# Minibinder design against HypA

HypA is a maturation factor that helps deliver nickel to hydrogenases. The site addressed here includes its N-terminal helix, neighboring loops and C-terminal strand. The starting binder has 63 residues, with two helices and two short strands. All structures and effects come from computation, not from experiment.

Target sequence: MHELGILMEIVKTVEKFAVENQVDKIETLVLQIGEISSVIPEYMKKVYPAAVEDTMLENAELEIEILPANGLCLDCGKEFHATVCGGICPDCGSRNMKLVSGRDFFIKEIVCT

Starting binder: QLPPLRLKNRNLDEEIEALAEAYERGEFASFEDFLAAVRRVREEGDAEGFRAESEELRVRVVQ

Co-folded model of the target and the binder:
């Protein structure tokens, strides 16, 4: 499952930071995942326990925030949540739109004691 | 406050952008079909190329 490779890169990044900044205990890892990113939240949750075993994140909770895929209507200028609206502008019914968010994937923060 | 740390995969990012452009050109029957195509890129792509854009993380201290 490809999510293991993603989580291993996250673990590497977090552990390097934690060592360099003398972070002792990590309580929570907070991720932000775009709706139209290449990362699938359900798969991340499934693989997470195995990925963090024997790491500084072993006992850390995983929190995931979903970043919306928003569209900008090119006919009327409305910004709308494309996923909820089915890619159709709720104000004018146009399908003529540009996707303006939801492609990115972030580590938002780590929560420590 | 530091901004969220973006992770990038050059190849997957390019494939997702191409699908978004195809959706914008009307090449999918529905937004759901576009989302399904995005998920397939994930399953067929090389996930080993993910890299953090920096080495700085936001830390929130609780107590």
């Amino acid at each position: 499952m490809h999510e293991l490779g993603i989580l291993m890169e996250i673990v590497k990044t977090v552990e390097k930071f934690a060592v360099e900044n003398q972070v002792d205990k990590i309580e929570t890892l907070v991720l932000q995942i775009g709706e139209i990113s290449s990362v699938i939240p359900e798969y991340m949750k499934k693989v997470y326990p195995a990925a963090v075993e024997d790491t500084m994140l072993e006992n850390a909770e995983l929190e995931i925030e979903i970043l919306p895929a928003n569209g900008l209507c090119l006919d009327c200028g409305k910004e709308f949540h494309a996923t909820v609206c089915g890619g159709i502008c709720p104000d004018c019914g146009s399908r003529n739109m540009k996707l303006v968010s939801g492609r990115d994937f972030f580590i938002k923060e780590i929560v420590c004691t | 406050q530091l901004p969220p740390l973006r992770l990038k995969n050059r190849n997957l990012d390019e494939e997702i952008e191409a699908l978004a452009e195809a959706y914008e050109r009307g090449e999918f029957a529905s937004f759901e079909d576009f989302l399904a195509a995005v998920r397939r890129v994930r399953e067929e792509g090389d996930a080993e190329g993910f890299r953090a854009e920096s080495e700085e993380l936001r830390v929130r201290v609780v107590q």

Each mutant is built on, and compared with, the current lead, which is initially the starting binder. All mutations are in the binder, and target residues are marked as HypA's.

## The binder's strands and connecting loop

The first mutant is p.Arg6Leu/p.Glu43Lys. Arg6 forms a salt bridge with HypA Asp104 and lies against Phe106, while the Glu43 backbone hydrogen-bonds to HypA His2. Predicted binding stays level. Leu6 keeps both neighbors and Lys43 has no stable partner, so the salt bridge and hydrogen bond appear dispensable.

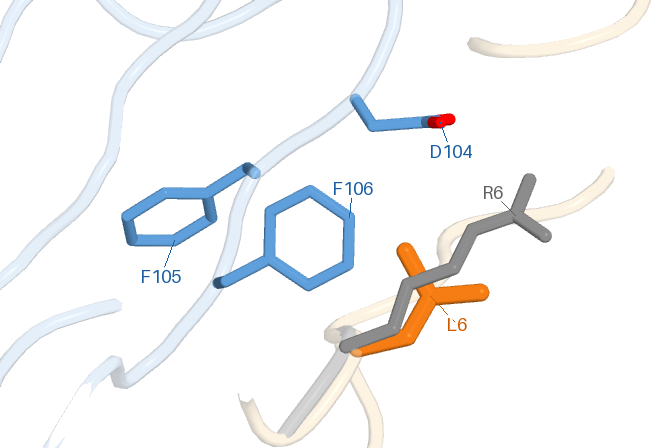
The p.Arg6Leu mutation beside HypA Asp104 and Phe106, with the old side chain gray, the new one orange and target residues blue. Dashes in these pictures mark polar contacts in a single prediction; the text goes by what most predictions agree on, which may be fewer bonds.

In p.Ala47Ile/p.Glu56Ala, the original alanine contacts HypA His2 and Ile6, and the glutamate grazes HypA Phe17. The pair has no real effect on modelled binding. Ile47 touches only the histidine and Ala56 nothing consistently, so the added bulk finds no new surface.

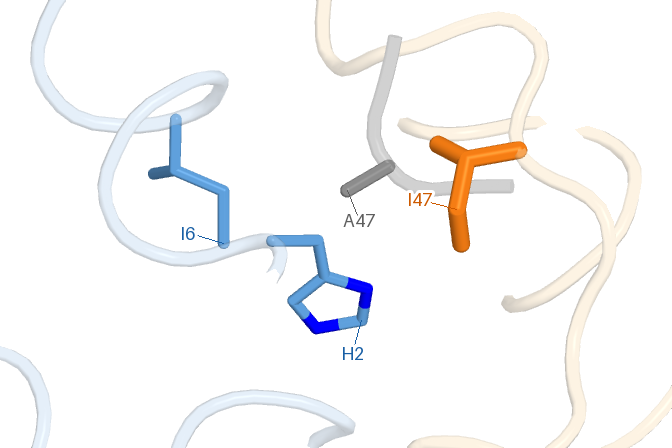
The p.Ala47Ile mutation near HypA His2 and Ile6.

The p.Arg58Asp/p.Val61Ala mutant replaces an arginine salt-bridged to HypA Glu109 and a valine that brushes HypA Cys112 and Thr113. It is predicted to compromise affinity. Asp58 keeps the backbone bond to HypA Ile110 but sets a negative charge beside Glu109. Repulsion is plausible, though Ala61 may contribute.

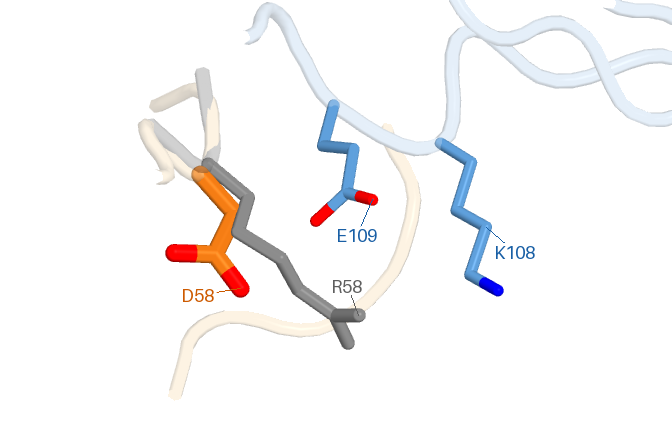
The p.Arg58Asp mutation beside HypA Lys108 and Glu109.

In p.Leu5Lys/p.Arg60Leu, both original residues pair with the target strand: Leu5 at HypA Ile107, Arg60 at HypA Ile110 and Cys112. The arginine also forms a salt bridge with HypA Glu109 and rests on Val111. Expected binding falls sharply. The backbone bonds survive, but Leu60 loses both side-chain interactions, and Lys5 brings charge against HypA Ile107 and Thr13. Either could be responsible.

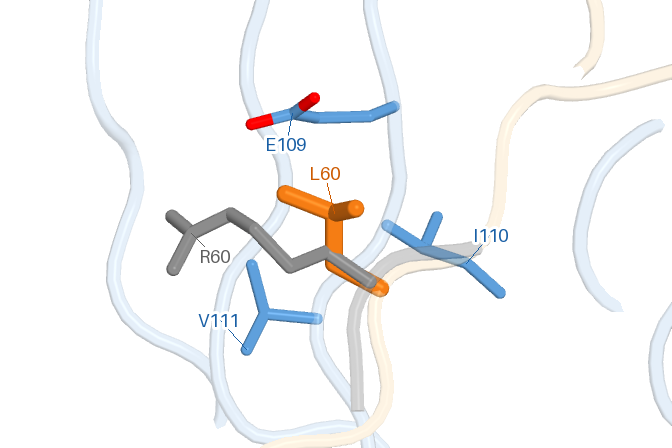
The p.Arg60Leu mutation beside HypA Glu109, Ile110 and Val111.

The p.Arg58Pro mutation also removes the arginine that pairs with HypA Glu109. Modelled binding is unchanged. Proline keeps the backbone bond and nestles against HypA Ile107, Lys108 and Glu109, suggesting that packing can stand in for this salt bridge.

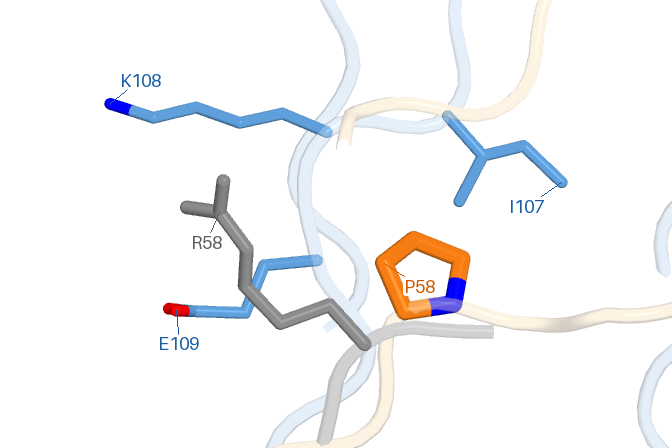
The p.Arg58Pro mutation beside HypA Ile107, Lys108 and Glu109.

With p.Glu56Tyr, an aromatic ring replaces the glutamate at the edge of HypA Phe17. Predicted affinity is spared. Tyrosine makes equally marginal contact, so the position is probably peripheral.

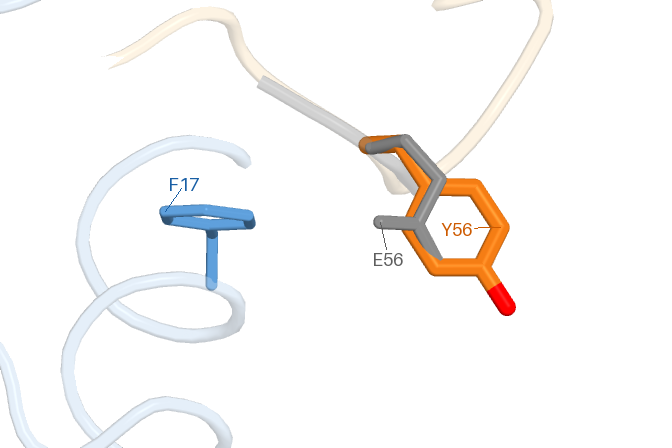
The p.Glu56Tyr mutation near HypA Phe17.

## The binder's first helix and long loop

In p.Asn11Phe/p.Ile16Val, the asparagine has no stable target partner, and the isoleucine contacts HypA Ser38 and Arg103. Binding is expected to decrease. Val16 retains only the serine, and the binder shifts: Phe11 meets HypA Ile10, Phe105 and Ile107, while binder Leu5 loses its backbone pairing. The new hydrophobic contacts may come at the cost of the original strand register.

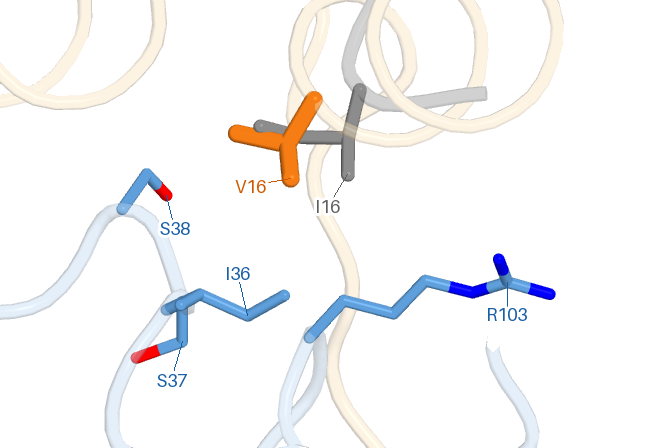
The p.Ile16Val mutation near HypA Ile36, Ser38 and Arg103.

The p.Gly45Ala/p.Phe50Trp mutant changes a glycine whose backbone bonds to HypA His2 and a phenylalanine seated on HypA Ile6, Val39 and Phe105. It improves predicted binding and becomes the current lead. Ala45 rests on the histidine, while Trp50 keeps the hydrophobic contacts and reaches HypA Glu9. Binder Ala52 also gains a backbone hydrogen bond to that glutamate and contact with HypA Thr13. The loop probably fits the target helix more closely, but neither mutation can be credited alone.

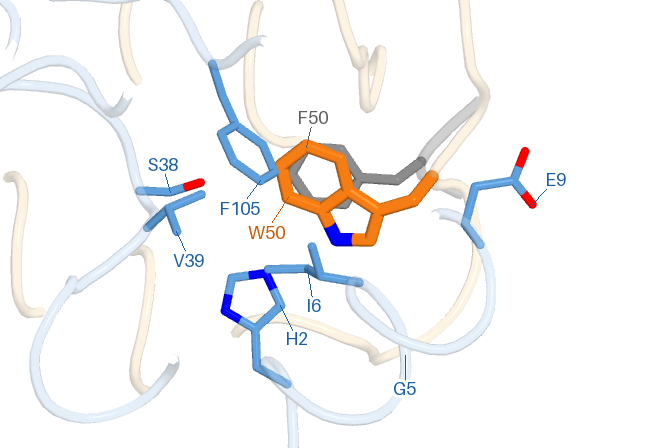
The p.Phe50Trp mutation among HypA Ile6, Glu9, Val39 and Phe105.

In p.Ala20Val/p.Ala52Pro, the first alanine skims HypA Leu99 and Arg103, and the second holds those new contacts with HypA Glu9 and Thr13. Modelled affinity holds steady. Val20 sits more firmly on its neighbors. Pro52, lacking an amide hydrogen, loses the hydrogen bond but stays on the threonine. The changes may offset each other, or both may be minor.

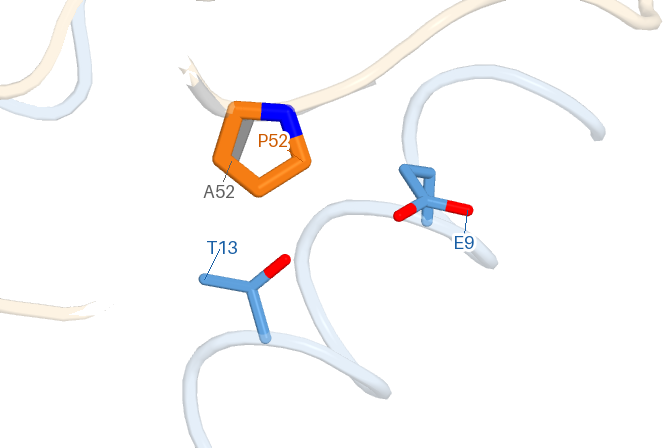
The p.Ala52Pro mutation beside HypA Glu9 and Thr13.

## Strand pairing and the helical face

The p.Val62Ile mutation enlarges a residue that lies on HypA Val111 and pairs with the Cys112 backbone. Binding is expected to stay level. Isoleucine makes the same contacts, so the extra carbon seems to add little.

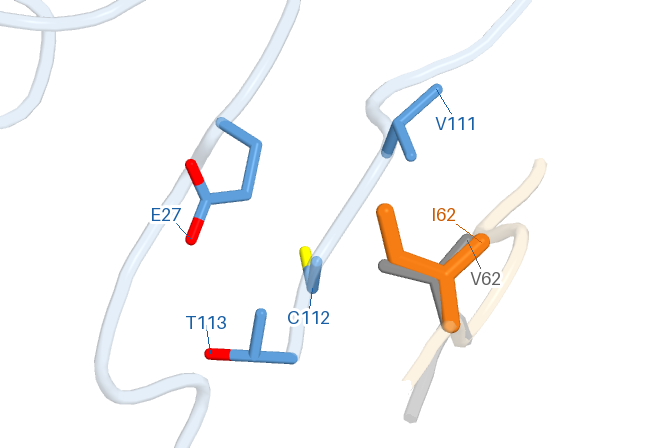
The p.Val62Ile mutation beside HypA Val111, Cys112 and Thr113.

The p.Asp46Glu/p.Arg60Glu mutant lengthens an aspartate with no lasting target contact and reverses the charge of the strand-paired arginine facing HypA Glu109. It greatly weakens predicted binding. The binder shifts, Glu60 loses its hold on the target, and Glu46 lands against HypA Tyr43, close to the like-charged Glu3. Both acids may be unfavorable, though this second large loss involving Arg60 suggests that the arginine matters.

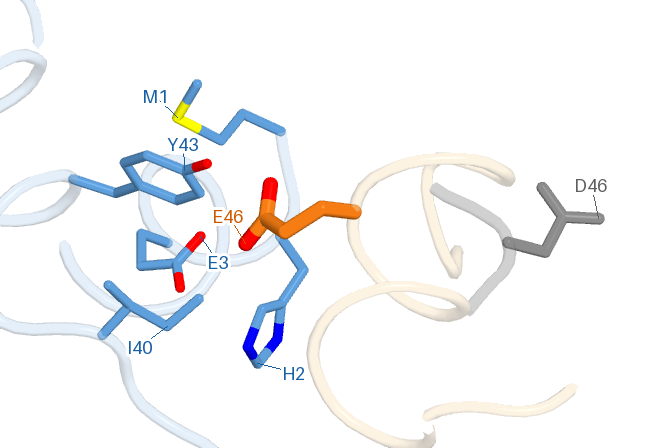
The p.Asp46Glu mutation near HypA Glu3 and Tyr43, with the old binder laid onto the new pose.

In p.Arg6Lys/p.Ile16Ala, the arginine contacts HypA Asp104 and Phe106, while the isoleucine now only grazes HypA Ile36, Ser38 and Arg103. The pair spares computed affinity. Lys6 preserves the salt bridge, Ala16 loses contact, and binder Glu17 gives up its bridge to HypA Arg103. This part of the first helix seems to carry little load.

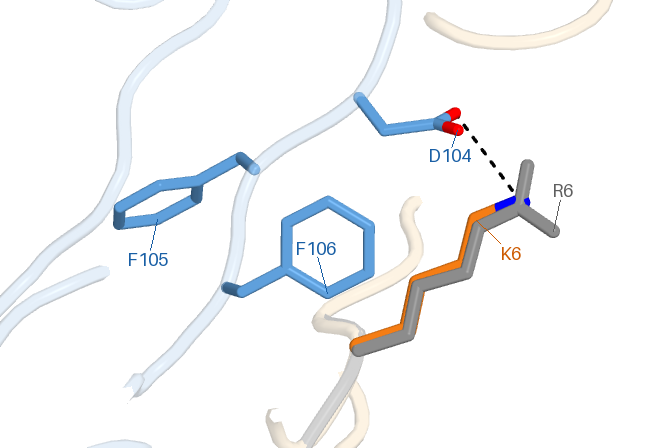
The p.Arg6Lys mutation beside HypA Asp104 and Phe106.

The p.Phe31Leu/p.Ala52Arg mutant replaces a ring spanning HypA Ala82, Thr83, Gly86, Gly87 and Leu99, together with the alanine against HypA Glu9 and Thr13. Binding is expected to drop steeply. Leu31 reaches only HypA Thr83 and Gly86, while Arg52 loses the backbone hydrogen bond and approaches the positive HypA Lys16. Lost packing and repulsion are both candidates.

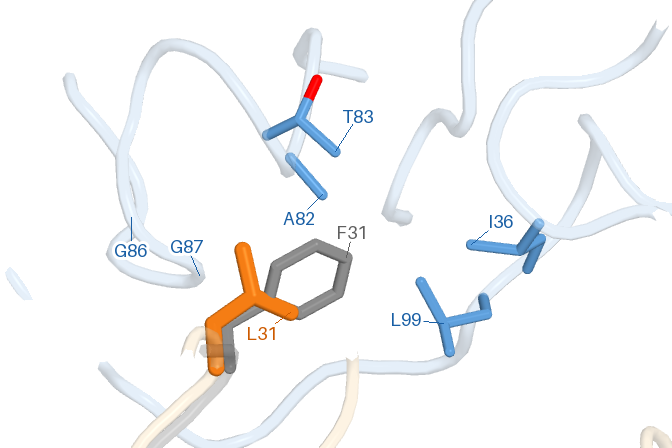
The p.Phe31Leu mutation among HypA Ala82, Thr83, Gly86, Gly87 and Leu99.

## The target's N-terminal helix and adjoining strand

The p.Leu57Trp mutation enlarges a side chain lodged among HypA Val14, Phe17, Ile107 and Ile110. It severely weakens modelled binding. Tryptophan keeps these neighbors and adds HypA Glu109, but binder Ala52 loses HypA Thr13 and binder Val59 loses HypA Cys112. The ring is probably too large for the groove and displaces the surrounding chain.

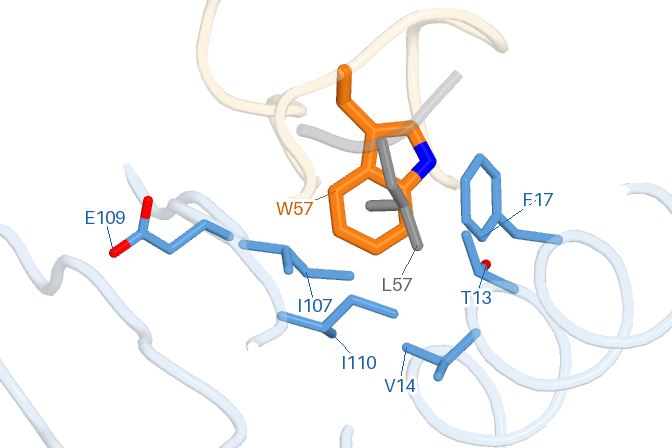
The p.Leu57Trp mutation among HypA Val14, Phe17, Ile107 and Ile110.

With p.Ala52Asn, a polar side chain replaces the alanine that touches HypA Thr13 and bonds through its backbone to Glu9. Predicted affinity suffers badly. Asn52 trades that bond for one to the threonine, and binder Arg42 loses its salt bridge to HypA Glu3. Since proline is tolerated without the backbone bond, a preference for compact, nonpolar side chains is the likelier explanation.

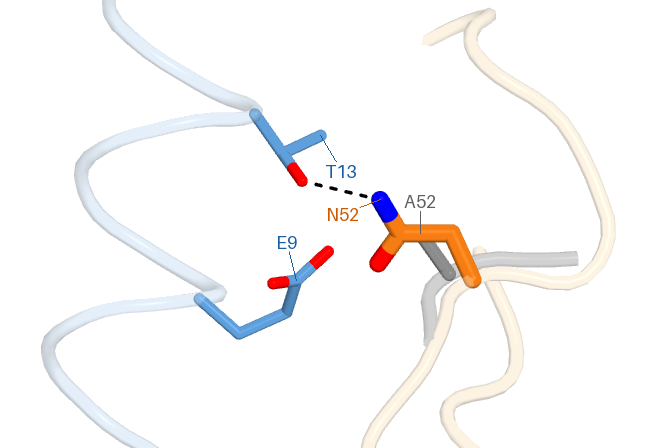
The p.Ala52Asn mutation beside HypA Glu9 and Thr13.

On its own, p.Ile16Val trims the residue that skirts HypA Ile36, Ser38 and Arg103. Expected binding stays level. Valine still brushes the first two. This points to Phe11 as the trouble in the earlier double mutant, although that one was built on a different lead.

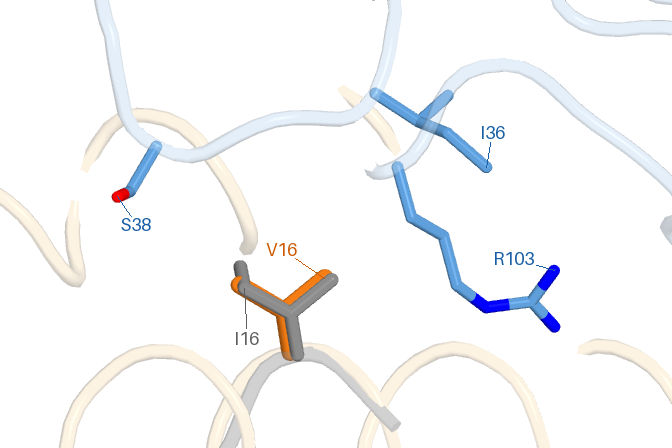
The p.Ile16Val mutation near HypA Ile36, Ser38 and Arg103.

The p.Ala47Gly mutation removes a methyl group in faint contact with HypA Met1 and Gly5. It improves predicted binding, and this mutant becomes the current lead. Gly47 lightly touches those residues plus HypA His2 and Ile6, and binder Leu12 now reaches the histidine. Glycine may let the loop settle closer, though such light contacts do not fully explain the gain.

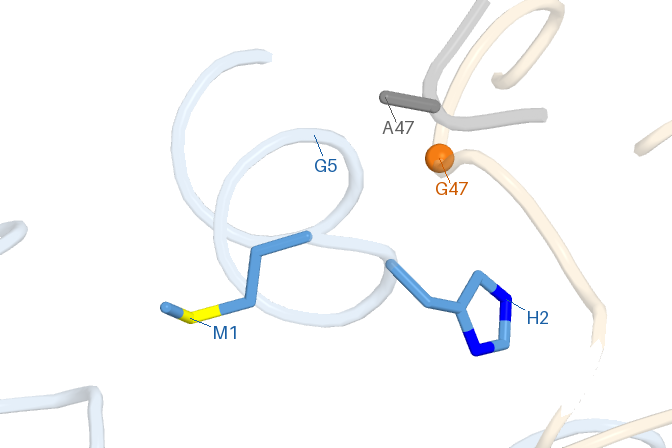
The p.Ala47Gly mutation near HypA Met1, His2 and Gly5.

The p.Leu7Phe mutation replaces a leucine that pairs with the HypA Phe105 backbone and contacts HypA Ile10, Phe105 and Ile107. Modelled affinity is about the same. The ring additionally reaches HypA Glu9 and Thr13, but binder Leu5, Trp50 and Ala52 each give up an interaction, so gains and losses probably cancel.

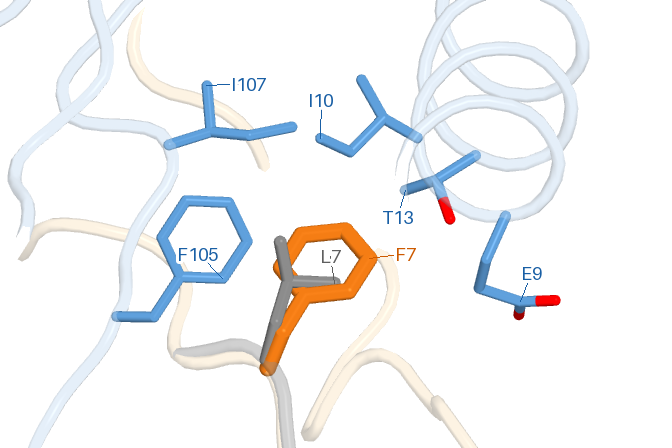
The p.Leu7Phe mutation among HypA Glu9, Ile10, Thr13, Phe105 and Ile107.

## What HypA wants from a binder

The best design carries p.Gly45Ala/p.Ala47Gly/p.Phe50Trp. It is predicted to bind far better than the starting binder, with a confidently modelled interface.

Final binder: QLPPLRLKNRNLDEEIEALAEAYERGEFASFEDFLAAVRRVREEADGEGWRAESEELRVRVVQ

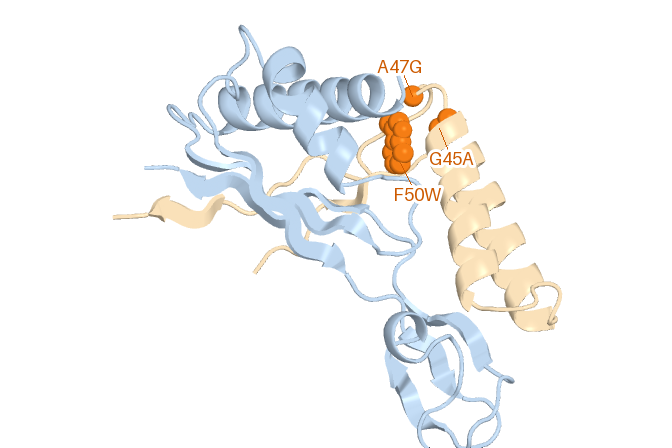
The final complex, with HypA pale blue, the binder pale orange and side chains that differ from the start as orange spheres.

The predictions favor backbone pairing along HypA's C-terminal strand, through binder positions 5, 7, 58, 60 and 62, supported by well-fitted hydrophobic side chains. Leucine suits the groove at 57, and either leucine or phenylalanine fits at 7. Against the target's N-terminal helix, they favor Trp50 together with Ala45, glycine at 47, and a compact nonpolar residue at 52. Arg60, facing HypA Glu109, and Phe31, covering the patch around HypA Thr83, are worth keeping, although each is tested only in double mutants. Binder positions 6, 16 and 56 appear permissive.

The predictions argue against tryptophan at 57 and asparagine at 52. Less certainly, they disfavor acids at 58 or 60, lysine at 5, arginine at 52, and an aromatic residue at 11 that may disturb the strand pairing.